# Designing a minibinder against pyruvate synthase subunit PorC

An exposed β-strand beside a partly greasy helical surface poses a mixed chemical problem: backbone groups need hydrogen-bond partners, while nonpolar side chains need cover from water. That is the site here, on pyruvate synthase subunit PorC from Clostridia. Nothing has been tested at the bench, so all structures and binding effects are model predictions.

Target: MRQELVAAGFGGQGIILLGITACVAAGLYDGKMVAQTQSYGPASRGGACRTDVVISDEEIDYAKALSPDVMVLMSEQARDSYLSEVRPQESIVIIDSTLVKEVPNEIRNVYYIPATEIAEIKFGQSMVANMVMLGAISAITELFSYEALKGAIKDVVNNKFIDVNLKALAEGYEYGKSLVGGTV

Starting binder, 65 residues: DPYIVIIIKFKKGGIIIDFYPSSDISEEDREKAKDLAQKYVKQLKEKNPGFNVEVRYHKNPSLLQ

Predicted starting complex, target first:
Amino acid sequence: MRQELVAAGFGGQGIILLGITACVAAGLYDGKMVAQTQSYGPASRGGACRTDVVISDEEIDYAKALSPDVMVLMSEQARDSYLSEVRPQESIVIIDSTLVKEVPNEIRNVYYIPATEIAEIKFGQSMVANMVMLGAISAITELFSYEALKGAIKDVVNNKFIDVNLKALAEGYEYGKSLVGGTV
Amino acid sequence: DPYIVIIIKFKKGGIIIDFYPSSDISEEDREKAKDLAQKYVKQLKEKNPGFNVEVRYHKNPSLLQ
Repeated sequence: MRQELVAAGFGGQGIILLGITACVAAGLYDGKMVAQTQSYGPASRGGACRTDVVISDEEIDYAKALSPDVMVLMSEQARDSYLSEVRPQESIVIIDSTLVKEVPNEIRNVYYIPATEIAEIKFGQSMVANMVMLGAISAITELFSYEALKGAIKDVVNNKFIDVNLKALAEGYEYGKSLVGGTV
Repeated sequence: DPYIVIIIKFKKGGIIIDFYPSSDISEEDREKAKDLAQKYVKQLKEKNPGFNVEVRYHKNPSLLQ
């Protein structure tokens, strides 16, 4: 089964690292076929940054997302640029609620994660917001396992920063679990 | 928009990474993507010394066929 993830934001939010970490998790640790694309927008679009991650049990013949199953938006410019690509009734849209205030009501499956706020308040550095978001993606979508993400972080993140990224991942995973657990 | 296709195939004891830049990508952006990919390949190799990592650079996505 082919699954398509798009994550987008502005430069400096670690969108590319989010995508690479997802690929290593799904490919190396979960045994899937994976493909990633990295989109580079001009500065006139606020330095937009986008990654597409395709995960499949079978050979991937086209690596760009055609109809995203999951759309992750970490800036309003990214929302404005890419939200129209989702299927309003089926796609899962995950928003960094710190930076993106709303999506149209016709989008049925929307999850709000204050990823940047969590990163700043709990870790003193907004640059781990991507890992908070990645943990939430795992909990909400199950595109890749939480254990696979922990392994992937250890493989791709500089040794000096592995611990803070793993903790940010855990915070995001717990937050995402609370949204899908439904017992609040 | 310009983009780079990165196909990662995981197999026993190894990883193959194929790079297919779009025809509209600038030479500057192509070089930045190659440098970033080499950085992550280096980290993967260092963390997994038994892994063979092969990186292949292609001219455009039409070669994905």

The binder's first strand pairs with the target's strand around Val34 to Gln38, and its helix reaches target Asp155. Each mutant is built on, and compared with, the best design so far.

## 1. K47R + N48H

This pair is computed to be favorable and is kept. On the binder's helix, Arg47 preserves lysine's hydrogen bonds to target Asn159 and the Lys154 backbone, but stops packing on Asp155. In the following loop, His48 hydrogen-bonds to Asp155 as asparagine did and also rests against it. That added contact may help, though neither replacement is tested alone.

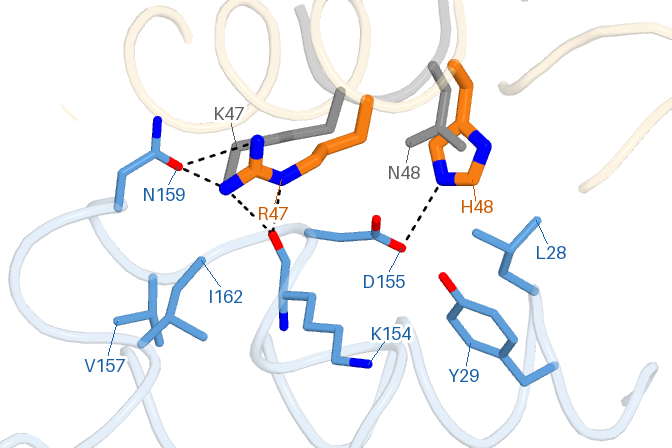
K47R + N48H near target Lys154, Asp155 and Asn159, with old side chains gray, new ones orange and target residues blue. The close-ups each come from a single predicted structure, whose polar contacts are dashed; only those that persist from model to model count as bonds in the text.

## 2. I7A + F10Y

The prediction is essentially unchanged, so neither replacement is adopted. In the binder's first strand, Ile7 only grazes the target, as does alanine. Tyr10 covers target Gly27 and Leu28 just as phenylalanine does, with no partner evident for its hydroxyl.

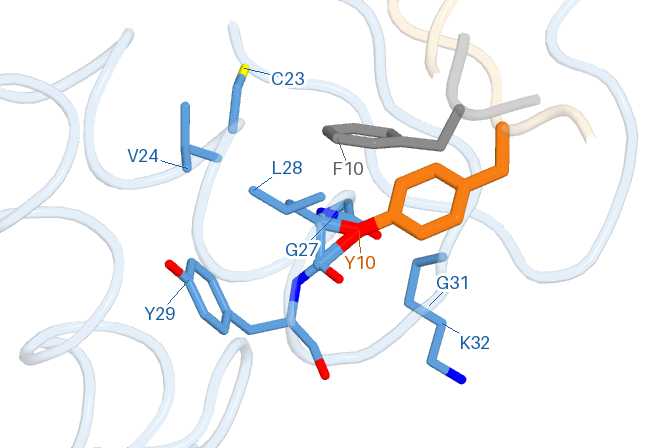
F10Y beside target Gly27 and Leu28.

## 3. P2V + I4N + D29M + H48Y

This mutant is predicted to bind far worse and is dropped. Binder Pro2, Ile4 and Asp29 all lay against target Tyr40, while His48 held Asp155. The model cannot place the mutant reliably, so there are no new contacts to show which replacement is responsible.

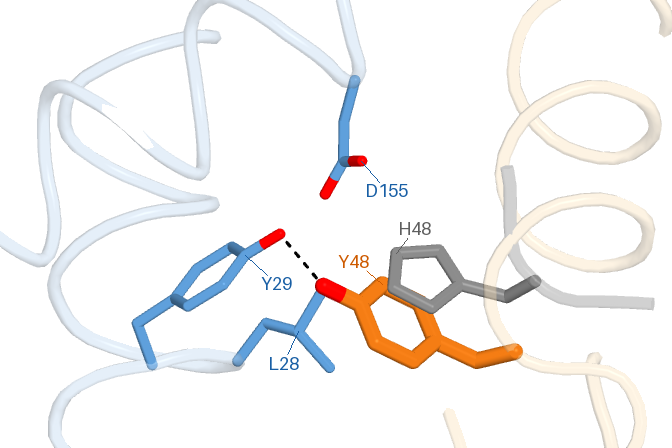
H48Y with target Leu28, Tyr29 and Asp155.

## 4. I8Q + K9R

The predicted effect is positive, and both replacements carry forward. Binder Gln8 gives up isoleucine's packing on target Cys23, moves its backbone pairing from Val34 to Gln36, and adds a side-chain hydrogen bond to Gln36. Arg9 trades lysine's salt bridge with target Glu59 for packing on Ala35. Binder Ile6 also switches from target Gln36 to Gln38, suggesting that the strand slides into a better-fitting register.

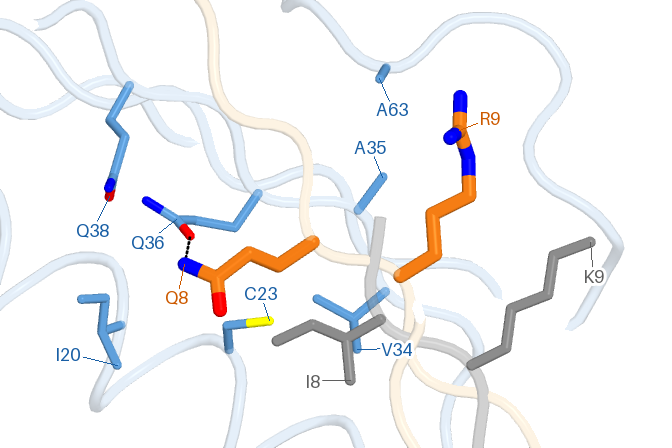
I8Q + K9R with target Cys23, Val34, Ala35 and Gln36.

## 5. Y40R + Q65R

This mutant comes out behind in the prediction and is set aside. The binder's helical Tyr40 spans target Ile20 and Val156, whereas arginine reaches only Ile20, probably covering this nonpolar patch less well than a ring. Binder Ile6 and Gln8 also lose hydrogen bonds to the target strand. Terminal residue 65 skims target Tyr62 either way.

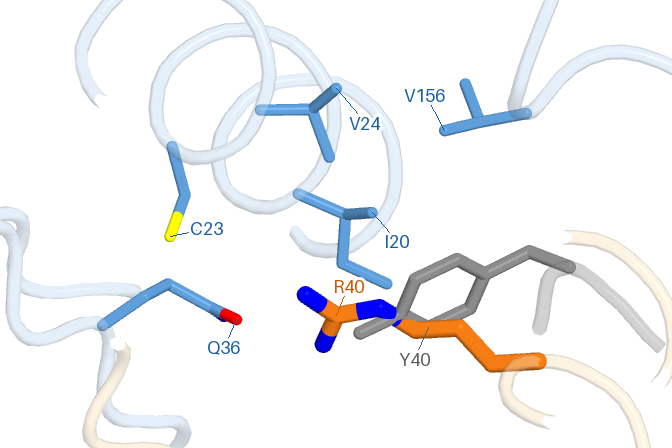
Y40R near target Ile20 and Val156.

## 6. I6L + R9F

These replacements are computed to be unfavorable and are not kept. Binder Leu6 loses isoleucine's backbone bond and packing with target Gln38, and Phe9 only brushes Ala35, where arginine packed. β-branched isoleucine generally suits strands better than leucine, which may contribute.

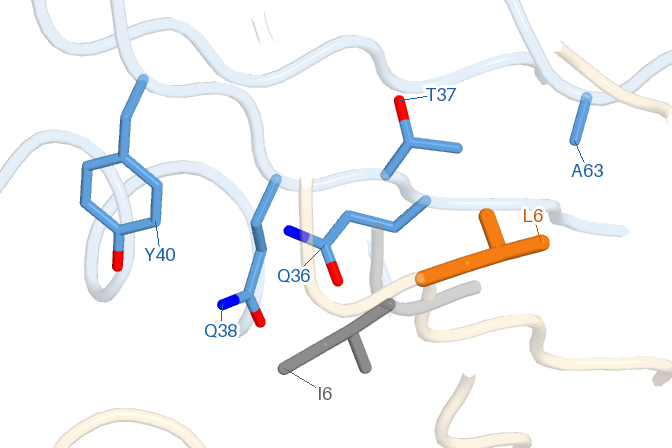
I6L beside target Gln36, Thr37 and Gln38.

## 7. V5A + I6T + Y40R + L44I

The predicted effect is strongly negative, and the mutant is discarded. Binder position 5 has little contact before or after. Thr6 loses its hold on target Gln38 despite being β-branched, Arg40 again misses Val156, and Ile44 hardly reaches Asp155, where leucine packed. Strand and helix seem to loosen together.

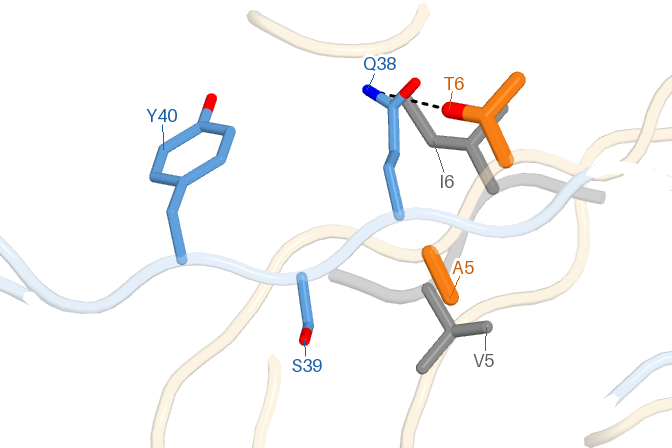
I6T + V5A near target Gln38, Ser39 and Tyr40.

## 8. Q43M + L44K

This pair falls far behind in the prediction and is dropped. The binder's helical Gln43 hydrogen-bonds to the backbone of target Lys154 and Val157; methionine lacks the amide for this and finds no lasting contact. Lys44 leaves target Asp155 and sits loosely near Ile20 and Val24, poor company for a charge.

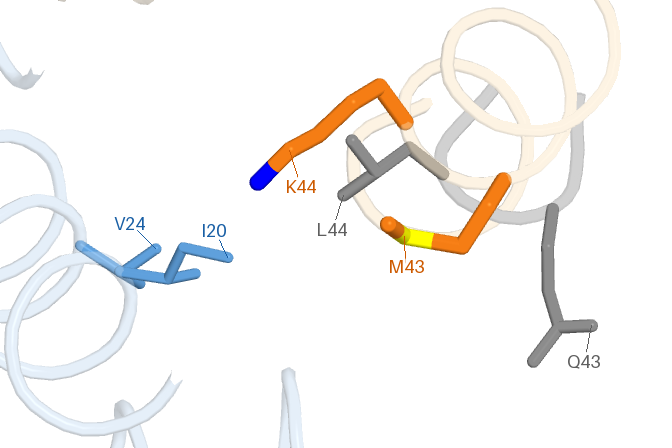
Q43M + L44K near target Ile20 and Val24, with the old binder laid onto the new pose.

## 9. Y3L + F10A + K11R + Q65R

This mutant is predicted to bind better and becomes the best design so far. Binder Tyr3 hardly engaged the target, but Leu3 pairs with the backbone of target Tyr40 and packs on Gly41 and Pro42. Ala10 gives up packing on target Val24, Gly27 and Leu28 while keeping Cys23 and its Val34 backbone bond. Arg11 gains only glancing contact, and Arg65 settles against target Tyr62.

Binder Lys12 also gains a backbone bond to target Gly27. Longer backbone pairing may outweigh the lost ring, but the credit belongs to the whole set.

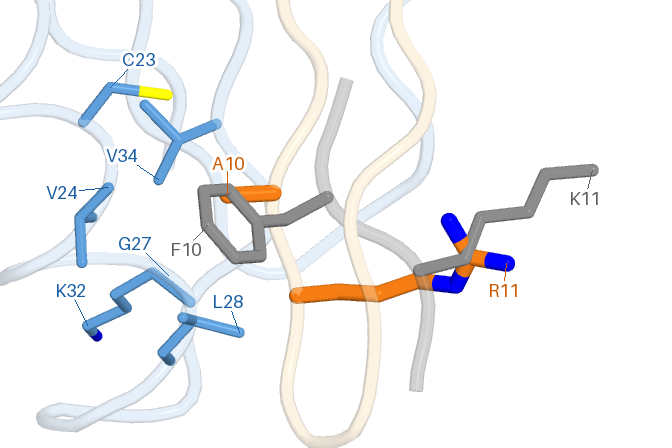
F10A + K11R with target Cys23, Gly27, Leu28 and Val34.

## 10. R11L + L44R

The pair is computed to be strongly unfavorable and is left out. Binder Leu11 gains packing on target Met33, but neighboring Lys12 loses its Gly27 bond. Arg44 moves from target Asp155 to Ile20, and binder Gln43 loses its bond to the Asp155 backbone. As in mutant 8, a charge near a nonpolar patch may be costly.

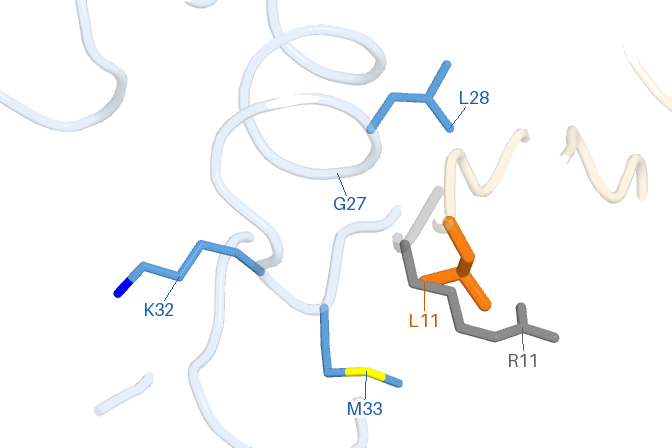
R11L near target Gly27, Leu28, Lys32 and Met33.

## 11. R47K + F51L

This mutant comes out ahead in the prediction and is kept. Restored binder Lys47 retains hydrogen bonds to target Lys154 and Asn159 but lacks arginine's contacts with Asp155 and Val157. In the binder's loop, Leu51 packs on target Leu28 as phenylalanine did. Binder Leu44 also loses its Asp155 packing, so the contacts do not explain the gain.

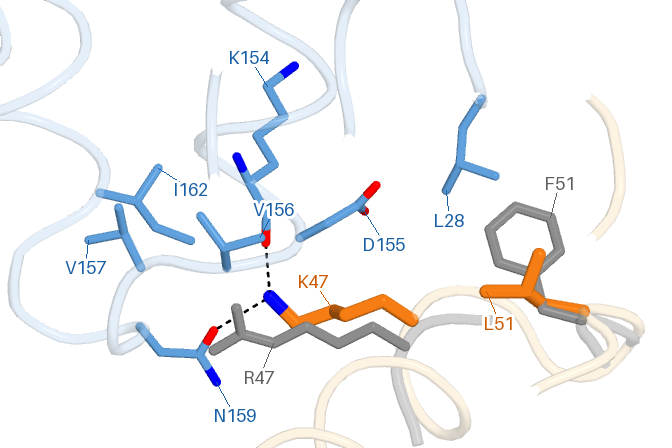
R47K + F51L with target Leu28, Lys154, Asp155 and Asn159.

## 12. L36E + Y40R

The predicted effect is negative, so the best design so far stands. On the binder's helix, Leu36 has no persistent contact, and glutamate merely skims target Tyr40. Binder Arg40 once more keeps target Ile20 but loses Val156, and the side-chain bond between binder Gln8 and target Gln36 disappears.

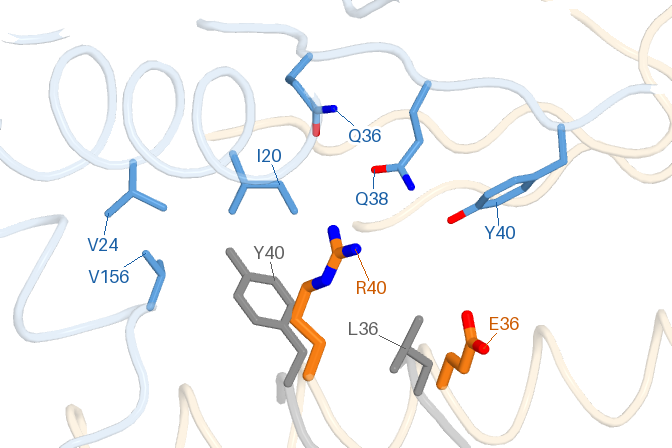
Y40R + L36E near target Ile20, Tyr40 and Val156.

## 13. K12D + G14N + Y40H + Q43M

This set is predicted to bind much worse and is rejected. Binder Asp12 loses the backbone bond to target Gly27, while position 14 stays marginal. His40, smaller than tyrosine, keeps target Ile20 but not Val156. Met43 touches Val156 but forfeits glutamine's hydrogen bonds to the backbone of target Asp155 through Val157, plausibly a poor trade.

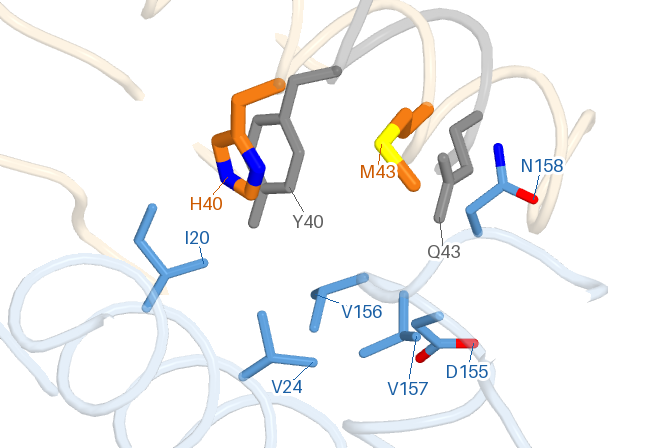
Q43M + Y40H with target Ile20, Asp155, Val156 and Val157.

## 14. Q8L + Q43F

The prediction puts this mutant far behind, and it is not kept. Binder Leu8 retains backbone pairing and adds packing on target Ile20, but loses the side-chain bond to Gln36. Phe43 exchanges glutamine's hydrogen bonds for packing on target Val156, while binder Tyr40 loses both Ile20 and Val156. New nonpolar contact apparently cannot repay these losses.

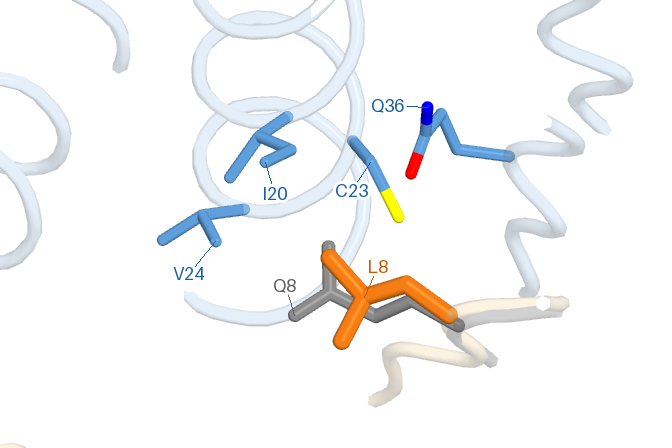
Q8L with target Ile20, Cys23 and Gln36.

## 15. I16T + E31K

The predicted effect is neutral, and the best design so far is retained. Binder positions 16, in the second strand, and 31, in the helix, make no sustained target contact before or after, which fits the result.

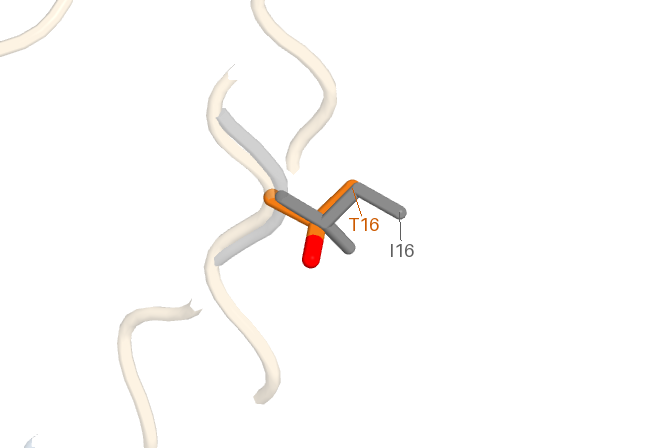
I16T, with no target residue close enough to be drawn.

## What the predictions favor

Mutant 11 is the overall best, with a confidently modelled interface, and is predicted to bind far better than the start. It carries Y3L + I8Q + K9R + F10A + K11R + N48H + F51L + Q65R.

Final binder: DPLIVIIQRARKGGIIIDFYPSSDISEEDREKAKDLAQKYVKQLKEKHPGLNVEVRYHKNPSLLR

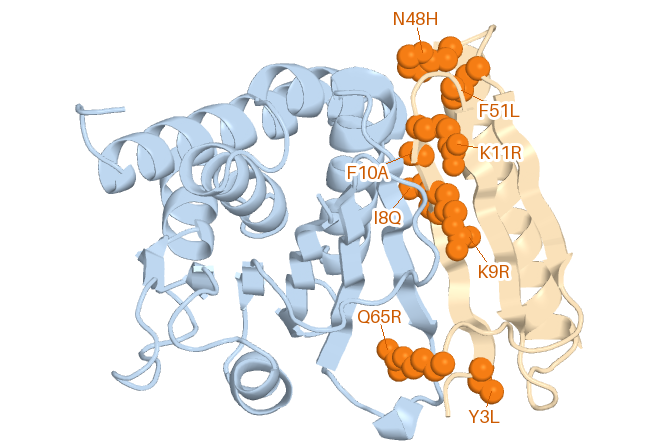
The final complex, with the target pale blue, the binder pale orange and side chains that differ from the start as orange spheres.

The predictions favor a long binder strand paired with the target backbone from Val34 to Tyr40. Along it, they prefer Ile6 against target Gln38 and a Gln8 amide bonded to Gln36; alanine suffices at position 10.

On the binder's helix, they favor the large Tyr40 ring over target Ile20 and Val156, and the Gln43 amide against the backbone of Asp155 through Val157. Binder Lys47 and His48 supply hydrogen bonds to target Asn159 and Asp155 respectively, while nonpolar Leu51 covers Leu28.

Since every replacement comes in a group, advice on single positions remains an inference. The patterns to avoid are arginine or histidine at binder position 40, nonpolar side chains at 43, and replacing Leu44, particularly with a positive charge.